Antibody mutations against the BRCT domain of Clostridium botulinum DNA ligase

A tyrosine on a helix marks our site on the target, the BRCT domain of DNA ligase from Clostridium botulinum. An isoleucine and two glutamates share its helix, and loops lie on either side.

The target sequence is: IDENPFMDKTIVVTGSLNNYSRGEIKDKLQSLGAKVSSSVSKNTDYVLVGEKPGSKYEKAIELGVKVINEEEFSNKIK

The starting antibody Fv is: VH: QVQLVQSGAEVKKPGASVKVSCKASGYTFTDYPIHWVRQAPGQGLEWMGTIDPSINYTSYHQNFKDRVTMTRDTSISTAYMELSRLRSDDTAVYYCARNLTPDPSTTGMAIWGQGTTVTVSS VL: DIVMSQSPSSLSASVGDRVTITCKSSQSLFNSKSGKNRLAWYQQKPGKSPKLLIYWADNLESGVPDRFSGSGSGTDFTLTISSLQPEDFATYYCQQNKPLTTFGQGTKLEIK

Backbone model:
């Protein structure tokens, strides 16, 4: 049984998060069983977006990759 | 009850600016993108841009990018659209509309403000 | 920009009629990642804000009567009203966001 929605998911992080440094969010996602990738593709399951995101945000919208913000992420891992 | 309430009607001279507010209630303001859409008298709907208030990110239609600024104040759950260097053909009803879901890639604007009439006349 | 062309630009119909309104896009709106067509339909009555009817081409929005339905894929889409009611007098718009948002020019539906 899947204990969380991010297990076996490919996640890209863009922008600055309030509660995690870049290293912290990578470690957190990996602890949930996610694969953290540096680029957005059709195989990306989520883009986790923080403030001042770059081109990865726009790419996610273009490709129709689901975008979640930090509050949504926090709610999903409760 | 989820709603968007916009500021009142404005009458402006050519060359002026207008700033329309859009106050959200009944949901978590920062979770959903806000779109701005205008409609000139007797005309169709024209998308102007979108703000994602959680990350203060804006995307503007090319026709407006040089004259429009979209902002928000998360402390009062309010989005703003400011249009500068007004011309008579900017006379329109201006709407704010909330995205259907928190995901900006979703198609659909589910909640609309009541509209703000901006009249630009000499 | 993806151009959205609606047809007809206006029509008149009687209560009880089946009405169809079409929307054609200049490029495919099908998104292979989501499996959805990035198209929505809106109703707007005179002096009122638009109301979302259909999202992702064929999903009925909550609270919308089931006489409204959407169909189509790729570049060709249809909004259908199966049995026209007097309150359906309005202008109807299609909209896409792949990825920039554009609206069709509208279809004005008048009730005879």
């Amino acid at each position: 049984i899947d204990e969380n929605p991010f297990m076996d998911k490919t996640i890209v992080v863009t922008g600055s998060l309030n509660n995690y440094s870049r290293g912290e969010i990578k470690d957190k996602l990996q602890s949930l069983g996610a694969k953290v990738s540096s680029s957005v593709s059709k195989n990306t399951d989520y883009v986790l977006v923080g403030e001042k995101p770059g081109s990865k945000y726009e790419k996610a919208i273009e490709l129709g990759v689901k975008v979640i913000n930090e509050e949504e992420f926090s709610n999903k891992i409760k | 009850q989820v709603q968007l309430v916009q500021s009142g009607a404005e009458v402006k001279k050519p060359g002026a600016s207008v700033k329309v507010s859009c106050k959200a209630s009944g949901y978590t303001f920062t979770d959903y993108p806000i779109h701005w859409v205008r409609q000139a008298p007797g005309q169709g709907l024209e998308w102007m841009g979108t703000i994602d208030p959680s990350i203060n990110y804006t995307s503007y239609h090319q026709n407006f990018k040089d004259r429009v600024t979209m902002t928000r104040d998360t402390s009062i759950s309010t989005a703003y659209m400011e249009l500068s260097r007004l011309r008579s053909d900017d006379t329109a009803v201006y709407y704010c509309a909330r995205n259907l879901t928190p995901d900006p890639s979703t198609t659909g604007m589910a909640i609309w403000g009541q509209g703000t009439t901006v009249t630009v006349s000499s | 920009d993806i151009v959205m062309s609606q047809s007809p630009s206006s029509l008149s119909a009687s209560v009880g009629d089946r009405v169809t309104i079409t929307c054609k896009s200049s490029q495919s709106l099908f998104n292979s990642k989501s499996g959805k067509n990035r198209l929505a339909w809106y109703q707007q009555k005179p002096g009122k804000s638009p109301k979302l009817l259909i999202y992702w081409a064929d999903n009925l929005e909550s609270g919308v009567p089931d006489r409204f339905s959407g169909s189509g894929s790729g570049t060709d889409f249809t909004l259908t009203i199966s049995s026209l009611q007097p309150e359906d007098f309005a202008t109807y718009y299609c909209q896409q966001n792949k990825p920039l948002t554009t609206f069709g020019q509208g279809t004005k539906l008048e009730i005879k």

Every structure and outcome here is a computed prediction, untested by experiment. The prefixes H: and L: mark the antibody's heavy and light chains, residues without a prefix belong to the target, and numbering is sequential along each chain. Each step makes one mutation in the template, the best design so far, and is judged against it.

1. Problem: What does valine in place of H:Ile55, in CDR-H2, do to complex formation? Solution: Complex formation is predicted to be favoured, and this variant becomes the template. Like isoleucine, valine rests against Val49, Gly50, Glu51 and Pro53. It gives up target Tyr57, against which H:Asp52 now packs, and gains a backbone-to-backbone hydrogen bond with Lys52. The shorter side chain may let the two loops draw closer.

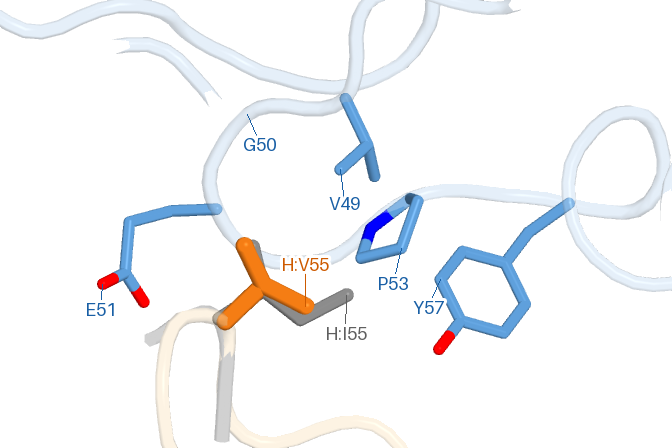
Valine in place of H:Ile55 is shown with Val49, Pro53 and Tyr57, the old side chain in gray, the new in orange and target residues in blue. Throughout, dashed lines are the polar contacts of just the one model drawn; only those that persist from model to model count as bonds in the text.

2. Problem: Is lysine in place of L:Pro99, in CDR-L3, affinity-enhancing, affinity-reducing or neutral? Solution: It is predicted to be strongly affinity-enhancing, and it joins the template. Proline lies against Glu62, whereas lysine has no lasting partner. Elsewhere, H:Ser105 meets Ile61, L:Lys33 meets Val65, and H:Asp31 is no longer near the like charge of Glu71, although packing against Glu51 and Lys66 lapses. Perhaps the loop relaxes without proline, or a positive charge suits the acidic helix.

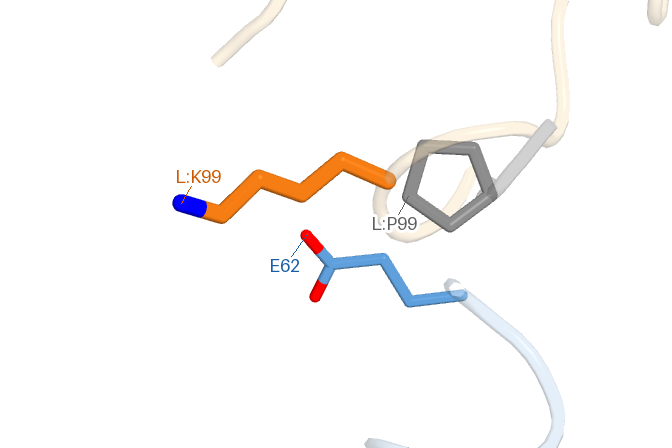
Lysine in place of L:Pro99 is shown with Glu62.

3. Problem: Is tryptophan in place of H:Val55 favourable or unfavourable for binding? Solution: It is predicted to be highly unfavourable, so valine stays. Tryptophan keeps Val49 and Pro53 and reaches target Tyr57, Val67 and Asn69, but loses Gly50 and the backbone bond to Lys52. Its bulk probably holds the backbones apart.

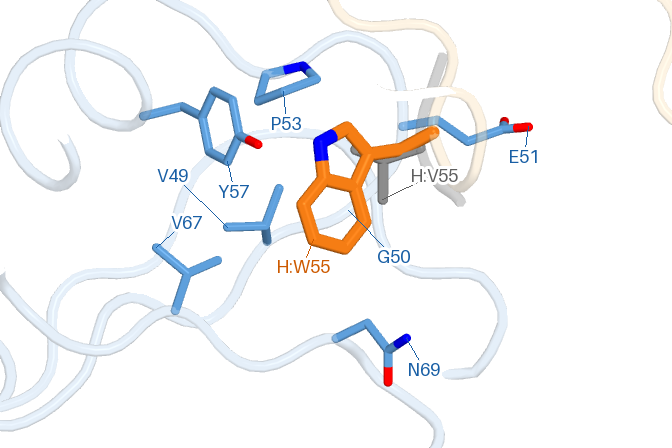
Tryptophan in place of H:Val55 is shown with Val49, Pro53, Tyr57, Val67 and Asn69.

4. Problem: How does phenylalanine in place of L:Asn31, in CDR-L1, affect complex formation? Solution: Complex formation is predicted to be disfavoured, and the template stands. Asparagine hydrogen-bonds to the backbone of Leu63, while phenylalanine only leans on Leu63 and Gly64. The contacts of H:Ser105 with Ile61 and L:Lys33 with Val65 also go. This stretch of backbone seems to need a polar partner.

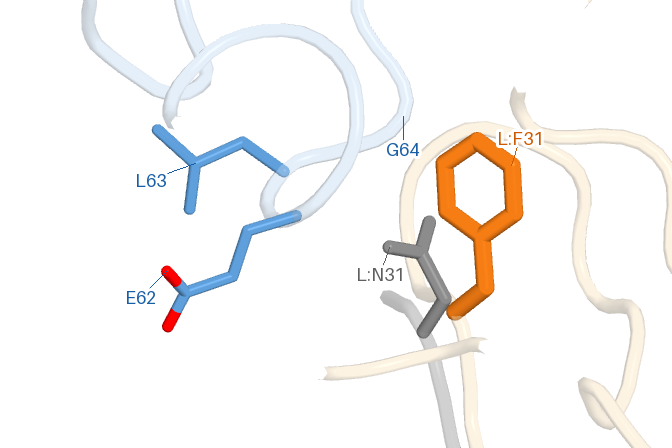
Phenylalanine in place of L:Asn31 is shown with Glu62, Leu63 and Gly64.

5. Problem: How would you classify the effect on affinity of tyrosine in place of L:Lys98, in CDR-L3? Solution: It is modelled as affinity-reducing, so lysine remains. Either side chain merely grazes Glu62, and the contacts do not explain the loss. Removing a positive charge near that glutamate is a possible cause.

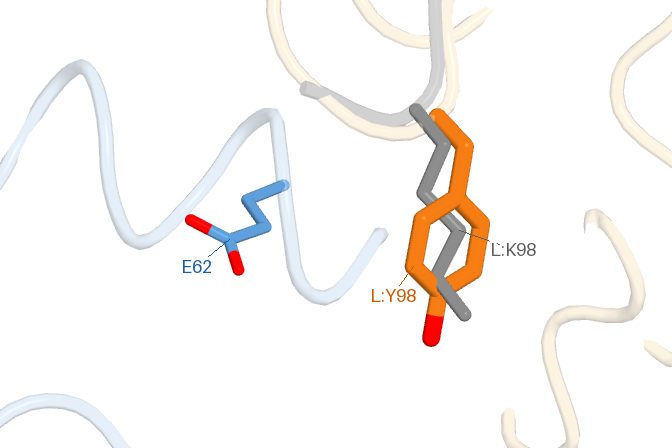
Tyrosine in place of L:Lys98 is shown with Glu62.

6. Problem: Would you call leucine in place of H:Pro33, in CDR-H1, favourable or unfavourable? Solution: It is predicted to be favourable for binding and is carried forward. Proline has no persistent contact with the target. Leucine brushes target Tyr57, and H:Pro104 settles against Val67. With so light a direct touch, the benefit may come from how the neighbouring loops sit.

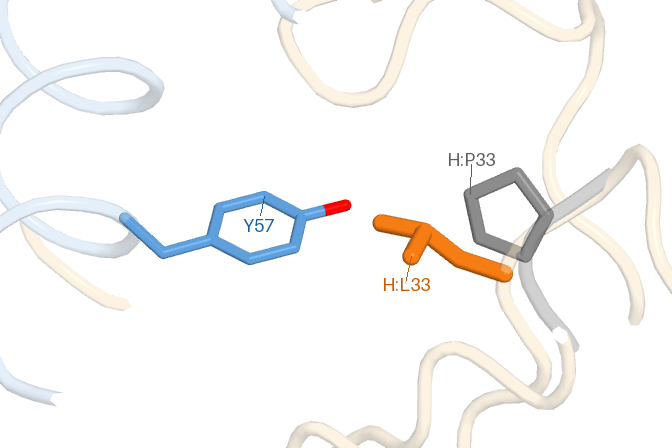
Leucine in place of H:Pro33 is shown with target Tyr57.

7. Problem: What happens to complex formation with arginine in place of L:Lys98? Solution: It is predicted to be essentially unaffected, and the template keeps lysine. Arginine skims Glu62 just as lysine does. Set beside the tyrosine of step 5, this suggests that charge matters more here than exact shape.

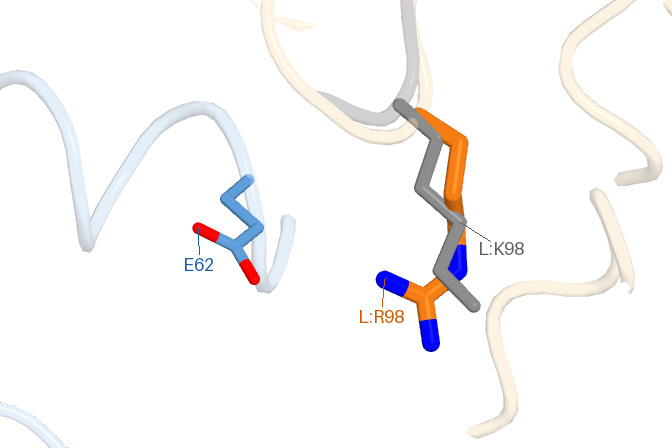
Arginine in place of L:Lys98 is shown with Glu62.

8. Problem: Does tryptophan in place of H:Asn56, in CDR-H2, enhance affinity, reduce it or leave it alone? Solution: It reduces predicted affinity and is set aside. Old and new residues alike make only glancing contact with Glu51 and Lys52, so the contacts offer no clear reason.

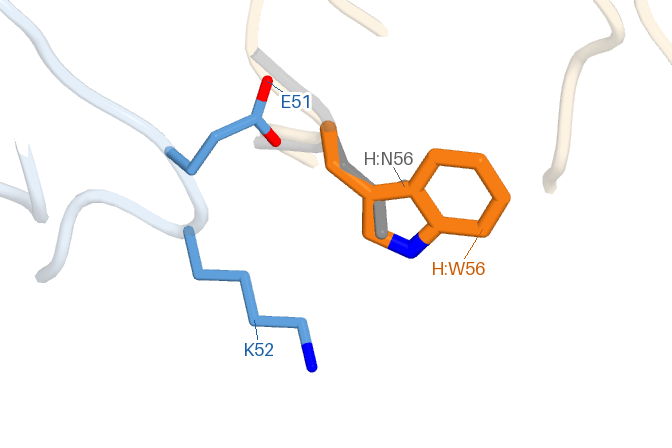
Tryptophan in place of H:Asn56 is shown with Glu51 and Lys52.

9. Problem: Is tyrosine in place of H:Pro104, in CDR-H3, favourable or unfavourable for binding? Solution: The prediction is strongly unfavourable, so proline stays. Both residues sit on the hydrophobic patch of target Tyr57, Ile61 and Val67, but with tyrosine, L:Leu100 loses touch with Glu58. The compact proline probably fits the patch and steadies its own loop, whereas a larger ring may shift the antibody.

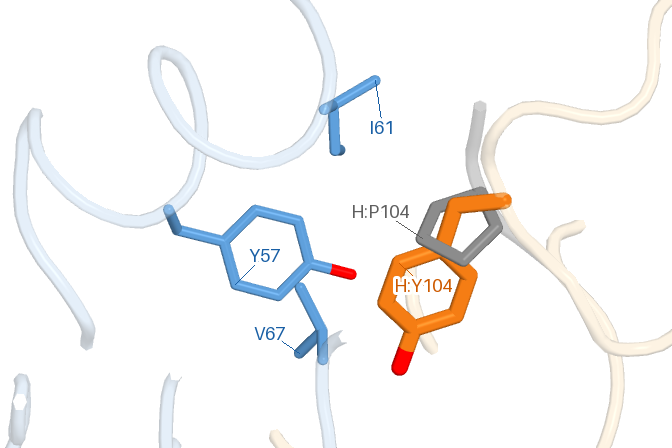
Tyrosine in place of H:Pro104 is shown with Tyr57, Ile61 and Val67.

10. Problem: What do you expect for complex formation with tyrosine in place of L:Lys33, in CDR-L1? Solution: It is predicted to be disfavoured, leaving the template unchanged. Lysine hydrogen-bonds to the backbone of Lys42 and Thr44 and lies along Val65. Tyrosine covers Gly64 and Val65 but forfeits those bonds, and L:Asn31 loses its bond to the Glu62 backbone. A flexible, positive donor apparently serves these carbonyls better.

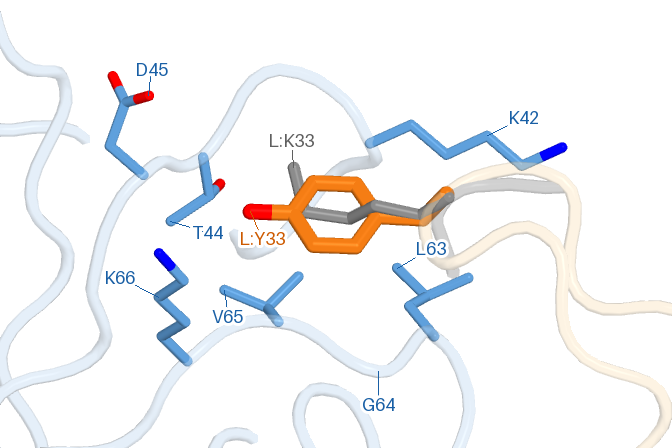
Tyrosine in place of L:Lys33 is shown with Lys42, Thr44, Gly64 and Val65.

11. Problem: Is tyrosine in place of H:Asn56 affinity-enhancing, affinity-reducing or neutral? Solution: It is predicted to be neutral and is not adopted. Asparagine hardly reaches Glu51 and Lys52, whereas tyrosine rests on Lys52, and H:Ser59 gains a hydrogen bond to Glu58. Added contacts, then, need not make a better design.

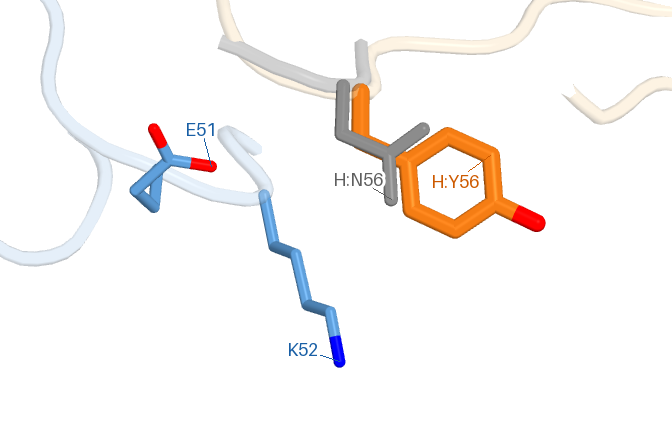
Tyrosine in place of H:Asn56 is shown with Glu51 and Lys52.

12. Problem: Is proline in place of L:Lys99, a return to the starting residue, favourable or unfavourable? Solution: It is computed to be unfavourable for binding, so lysine is retained. Lysine only grazes Glu62, while proline presses against Glu58, Ile61 and Glu62, and L:Leu100 parts from Glu58. The direction agrees with step 2, suggesting that charge or loop freedom outweighs direct packing here.

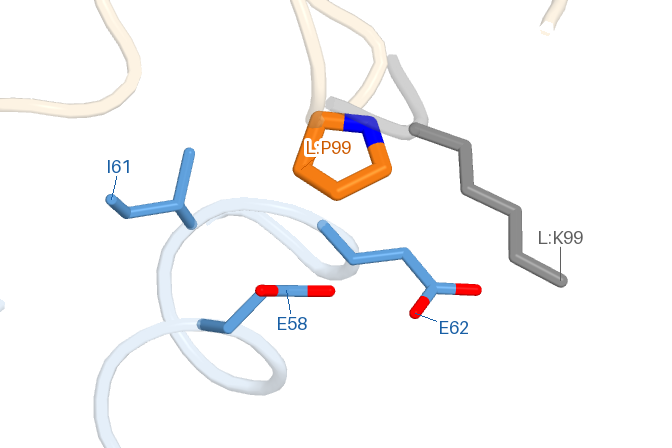
Proline in place of L:Lys99 is shown with Glu58, Ile61 and Glu62.

13. Problem: How does complex formation respond to arginine in place of L:Lys33? Solution: It is predicted to stay about the same, and the template stands. Arginine preserves the backbone bonds to Lys42 and Thr44 and the contact with Val65, and adds a bond to the Gly64 backbone. Either long, positive donor seems able to do the job.

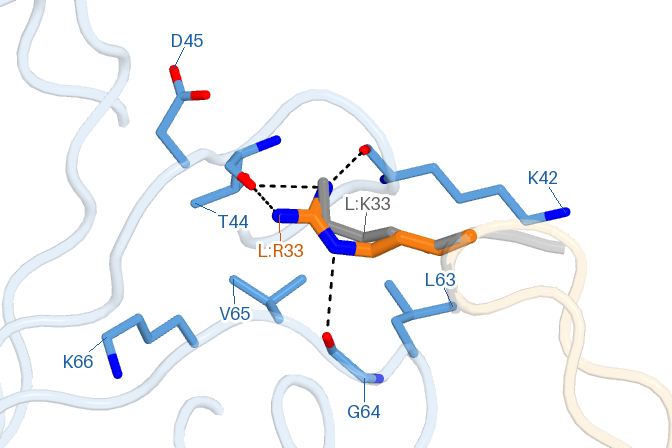
Arginine in place of L:Lys33 is shown with Lys42, Thr44, Gly64 and Val65.

14. Problem: How would you classify histidine in place of L:Arg38, in CDR-L1? Solution: It is predicted to be strongly affinity-reducing, so arginine remains. Arginine hydrogen-bonds to the backbone of Ile61 and Glu62, near the end of the helix, where carbonyls are typically free to accept donors. Histidine holds no stable contact, probably because it is too short, and new packing of L:Lys99 against Glu62 does not compensate.

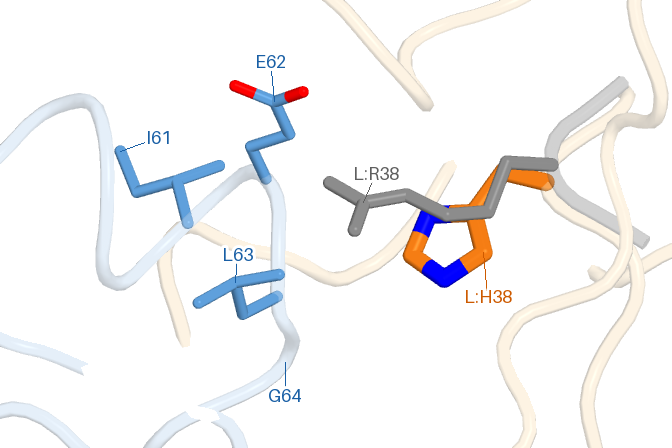
Histidine in place of L:Arg38 is shown with Ile61, Glu62, Leu63 and Gly64.

15. Problem: Is asparagine in place of H:Tyr57, in CDR-H2, favourable or unfavourable for binding? Solution: It is predicted to be unfavourable and is dropped. The antibody's tyrosine spans target Pro53, Tyr57 and Glu58. Asparagine no longer reaches Glu58, although H:Ser59 now hydrogen-bonds to it. The broad ring likely covers this surface better than a small amide.

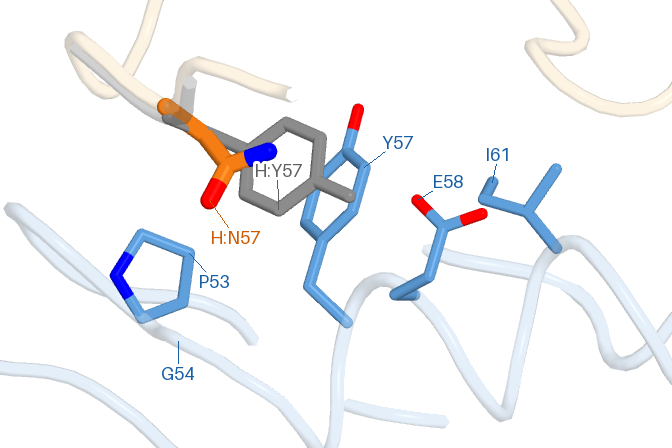
Asparagine in place of H:Tyr57 is shown with target Pro53, Tyr57 and Glu58.

16. Problem: What does tyrosine in place of H:Ser59, also in CDR-H2, do to complex formation? Solution: Complex formation is predicted to be disfavoured, so serine stays. Serine scarcely meets Glu58, while tyrosine lies against Glu58 and Ile61. H:Tyr57 picks up Gly54, but L:Leu100 loses Glu58. The new ring may compete for surface the light chain already uses.

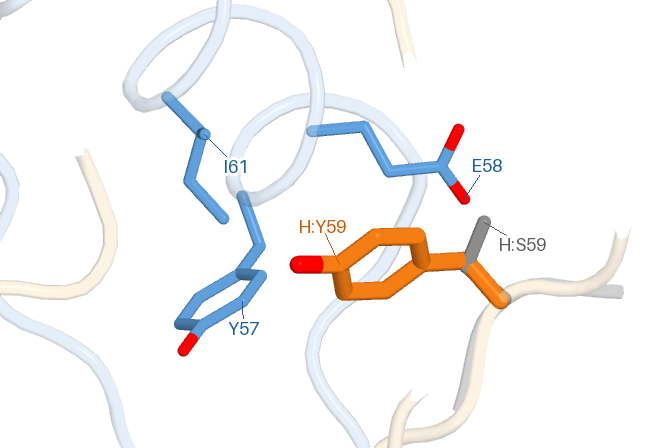
Tyrosine in place of H:Ser59 is shown with Tyr57, Glu58 and Ile61.

17. Problem: Is isoleucine in place of H:Val55, restoring the starting residue, affinity-enhancing, affinity-reducing or neutral? Solution: It is modelled as affinity-reducing, and valine is kept. Both touch Val49, Gly50 and Pro53, but isoleucine regains target Tyr57 and loses the backbone bond to Lys52. As in steps 1 and 3, extra bulk appears to prevent that close approach.

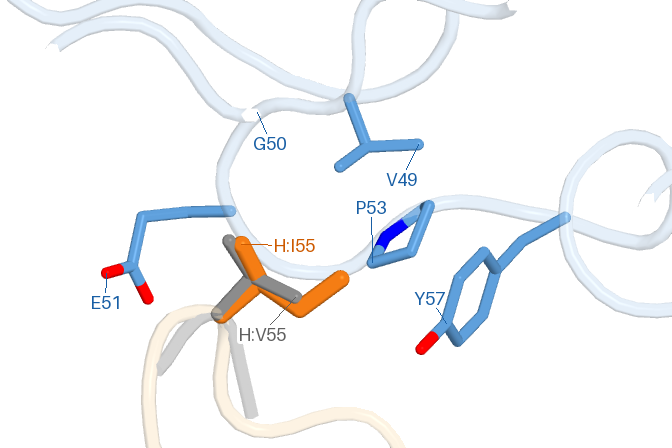
Isoleucine in place of H:Val55 is shown with Val49, Gly50, Pro53 and Tyr57.

18. Problem: Would you call glycine in place of L:Arg38 favourable or unfavourable? Solution: It is predicted to be unfavourable for binding, and the template keeps arginine. The bonds to the Ile61 and Glu62 backbone vanish, glycine finds no regular partner, and L:Lys99 again moves against Glu62. Losing those bonds plausibly hurts both replacements, though the contacts do not explain why histidine costs more.

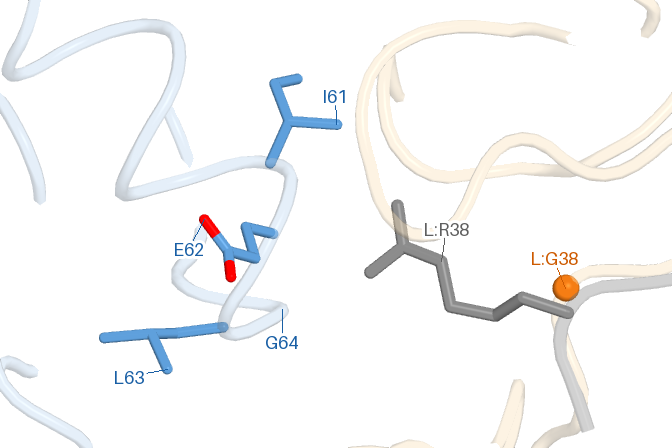
Glycine in place of L:Arg38 is shown with Ile61, Glu62, Leu63 and Gly64.

The best design of the series is the template from step 6, with leucine in place of H:Pro33, valine in place of H:Ile55 and lysine in place of L:Pro99. It ranks far above the start, and its interface is predicted with confidence.

Its sequence is: VH: QVQLVQSGAEVKKPGASVKVSCKASGYTFTDYLIHWVRQAPGQGLEWMGTIDPSVNYTSYHQNFKDRVTMTRDTSISTAYMELSRLRSDDTAVYYCARNLTPDPSTTGMAIWGQGTTVTVSS VL: DIVMSQSPSSLSASVGDRVTITCKSSQSLFNSKSGKNRLAWYQQKPGKSPKLLIYWADNLESGVPDRFSGSGSGTDFTLTISSLQPEDFATYYCQQNKKLTTFGQGTKLEIK

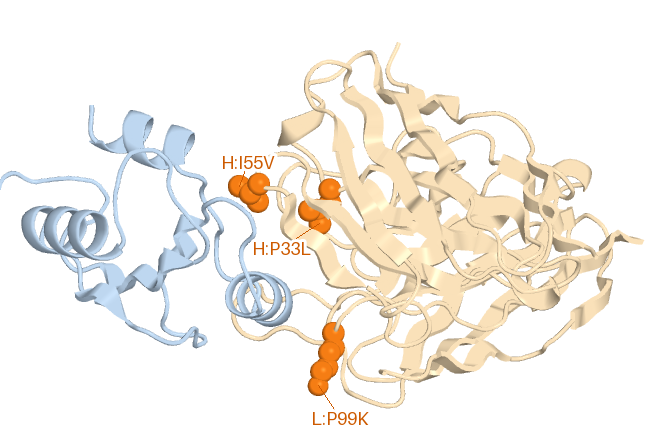
The whole final complex is shown with the target in pale blue, the antibody in pale orange and the side chains that differ from the start as orange spheres.

What, then, does this target want from a binder? On the heavy chain, the predictions favour compact hydrophobic residues: H:Pro104 on target Tyr57, Ile61 and Val67, and H:Val55 close enough to bond with the Lys52 backbone. They also favour an aromatic ring at H:Tyr57 and leucine over proline at H:Leu33. In the modelled complex, H:Asp52 hydrogen-bonds to target Tyr57, framework H:Arg72 forms a salt bridge with Glu51, and L:Leu100 rests on Glu58, though no step tests these positions.

On the light chain, the predictions favour hydrogen-bond donors facing the target's backbone: L:Arg38 and L:Asn31 at the end of the helix, and lysine or arginine at L:Lys33. Near Glu62, they prefer a positive residue at L:Lys98 and lysine over proline at L:Lys99. They argue against shortening L:Arg38, trading donors for aromatic rings, or putting bulky side chains at H:Val55, H:Ser59 and H:Pro104, even where a larger residue touches more of the target.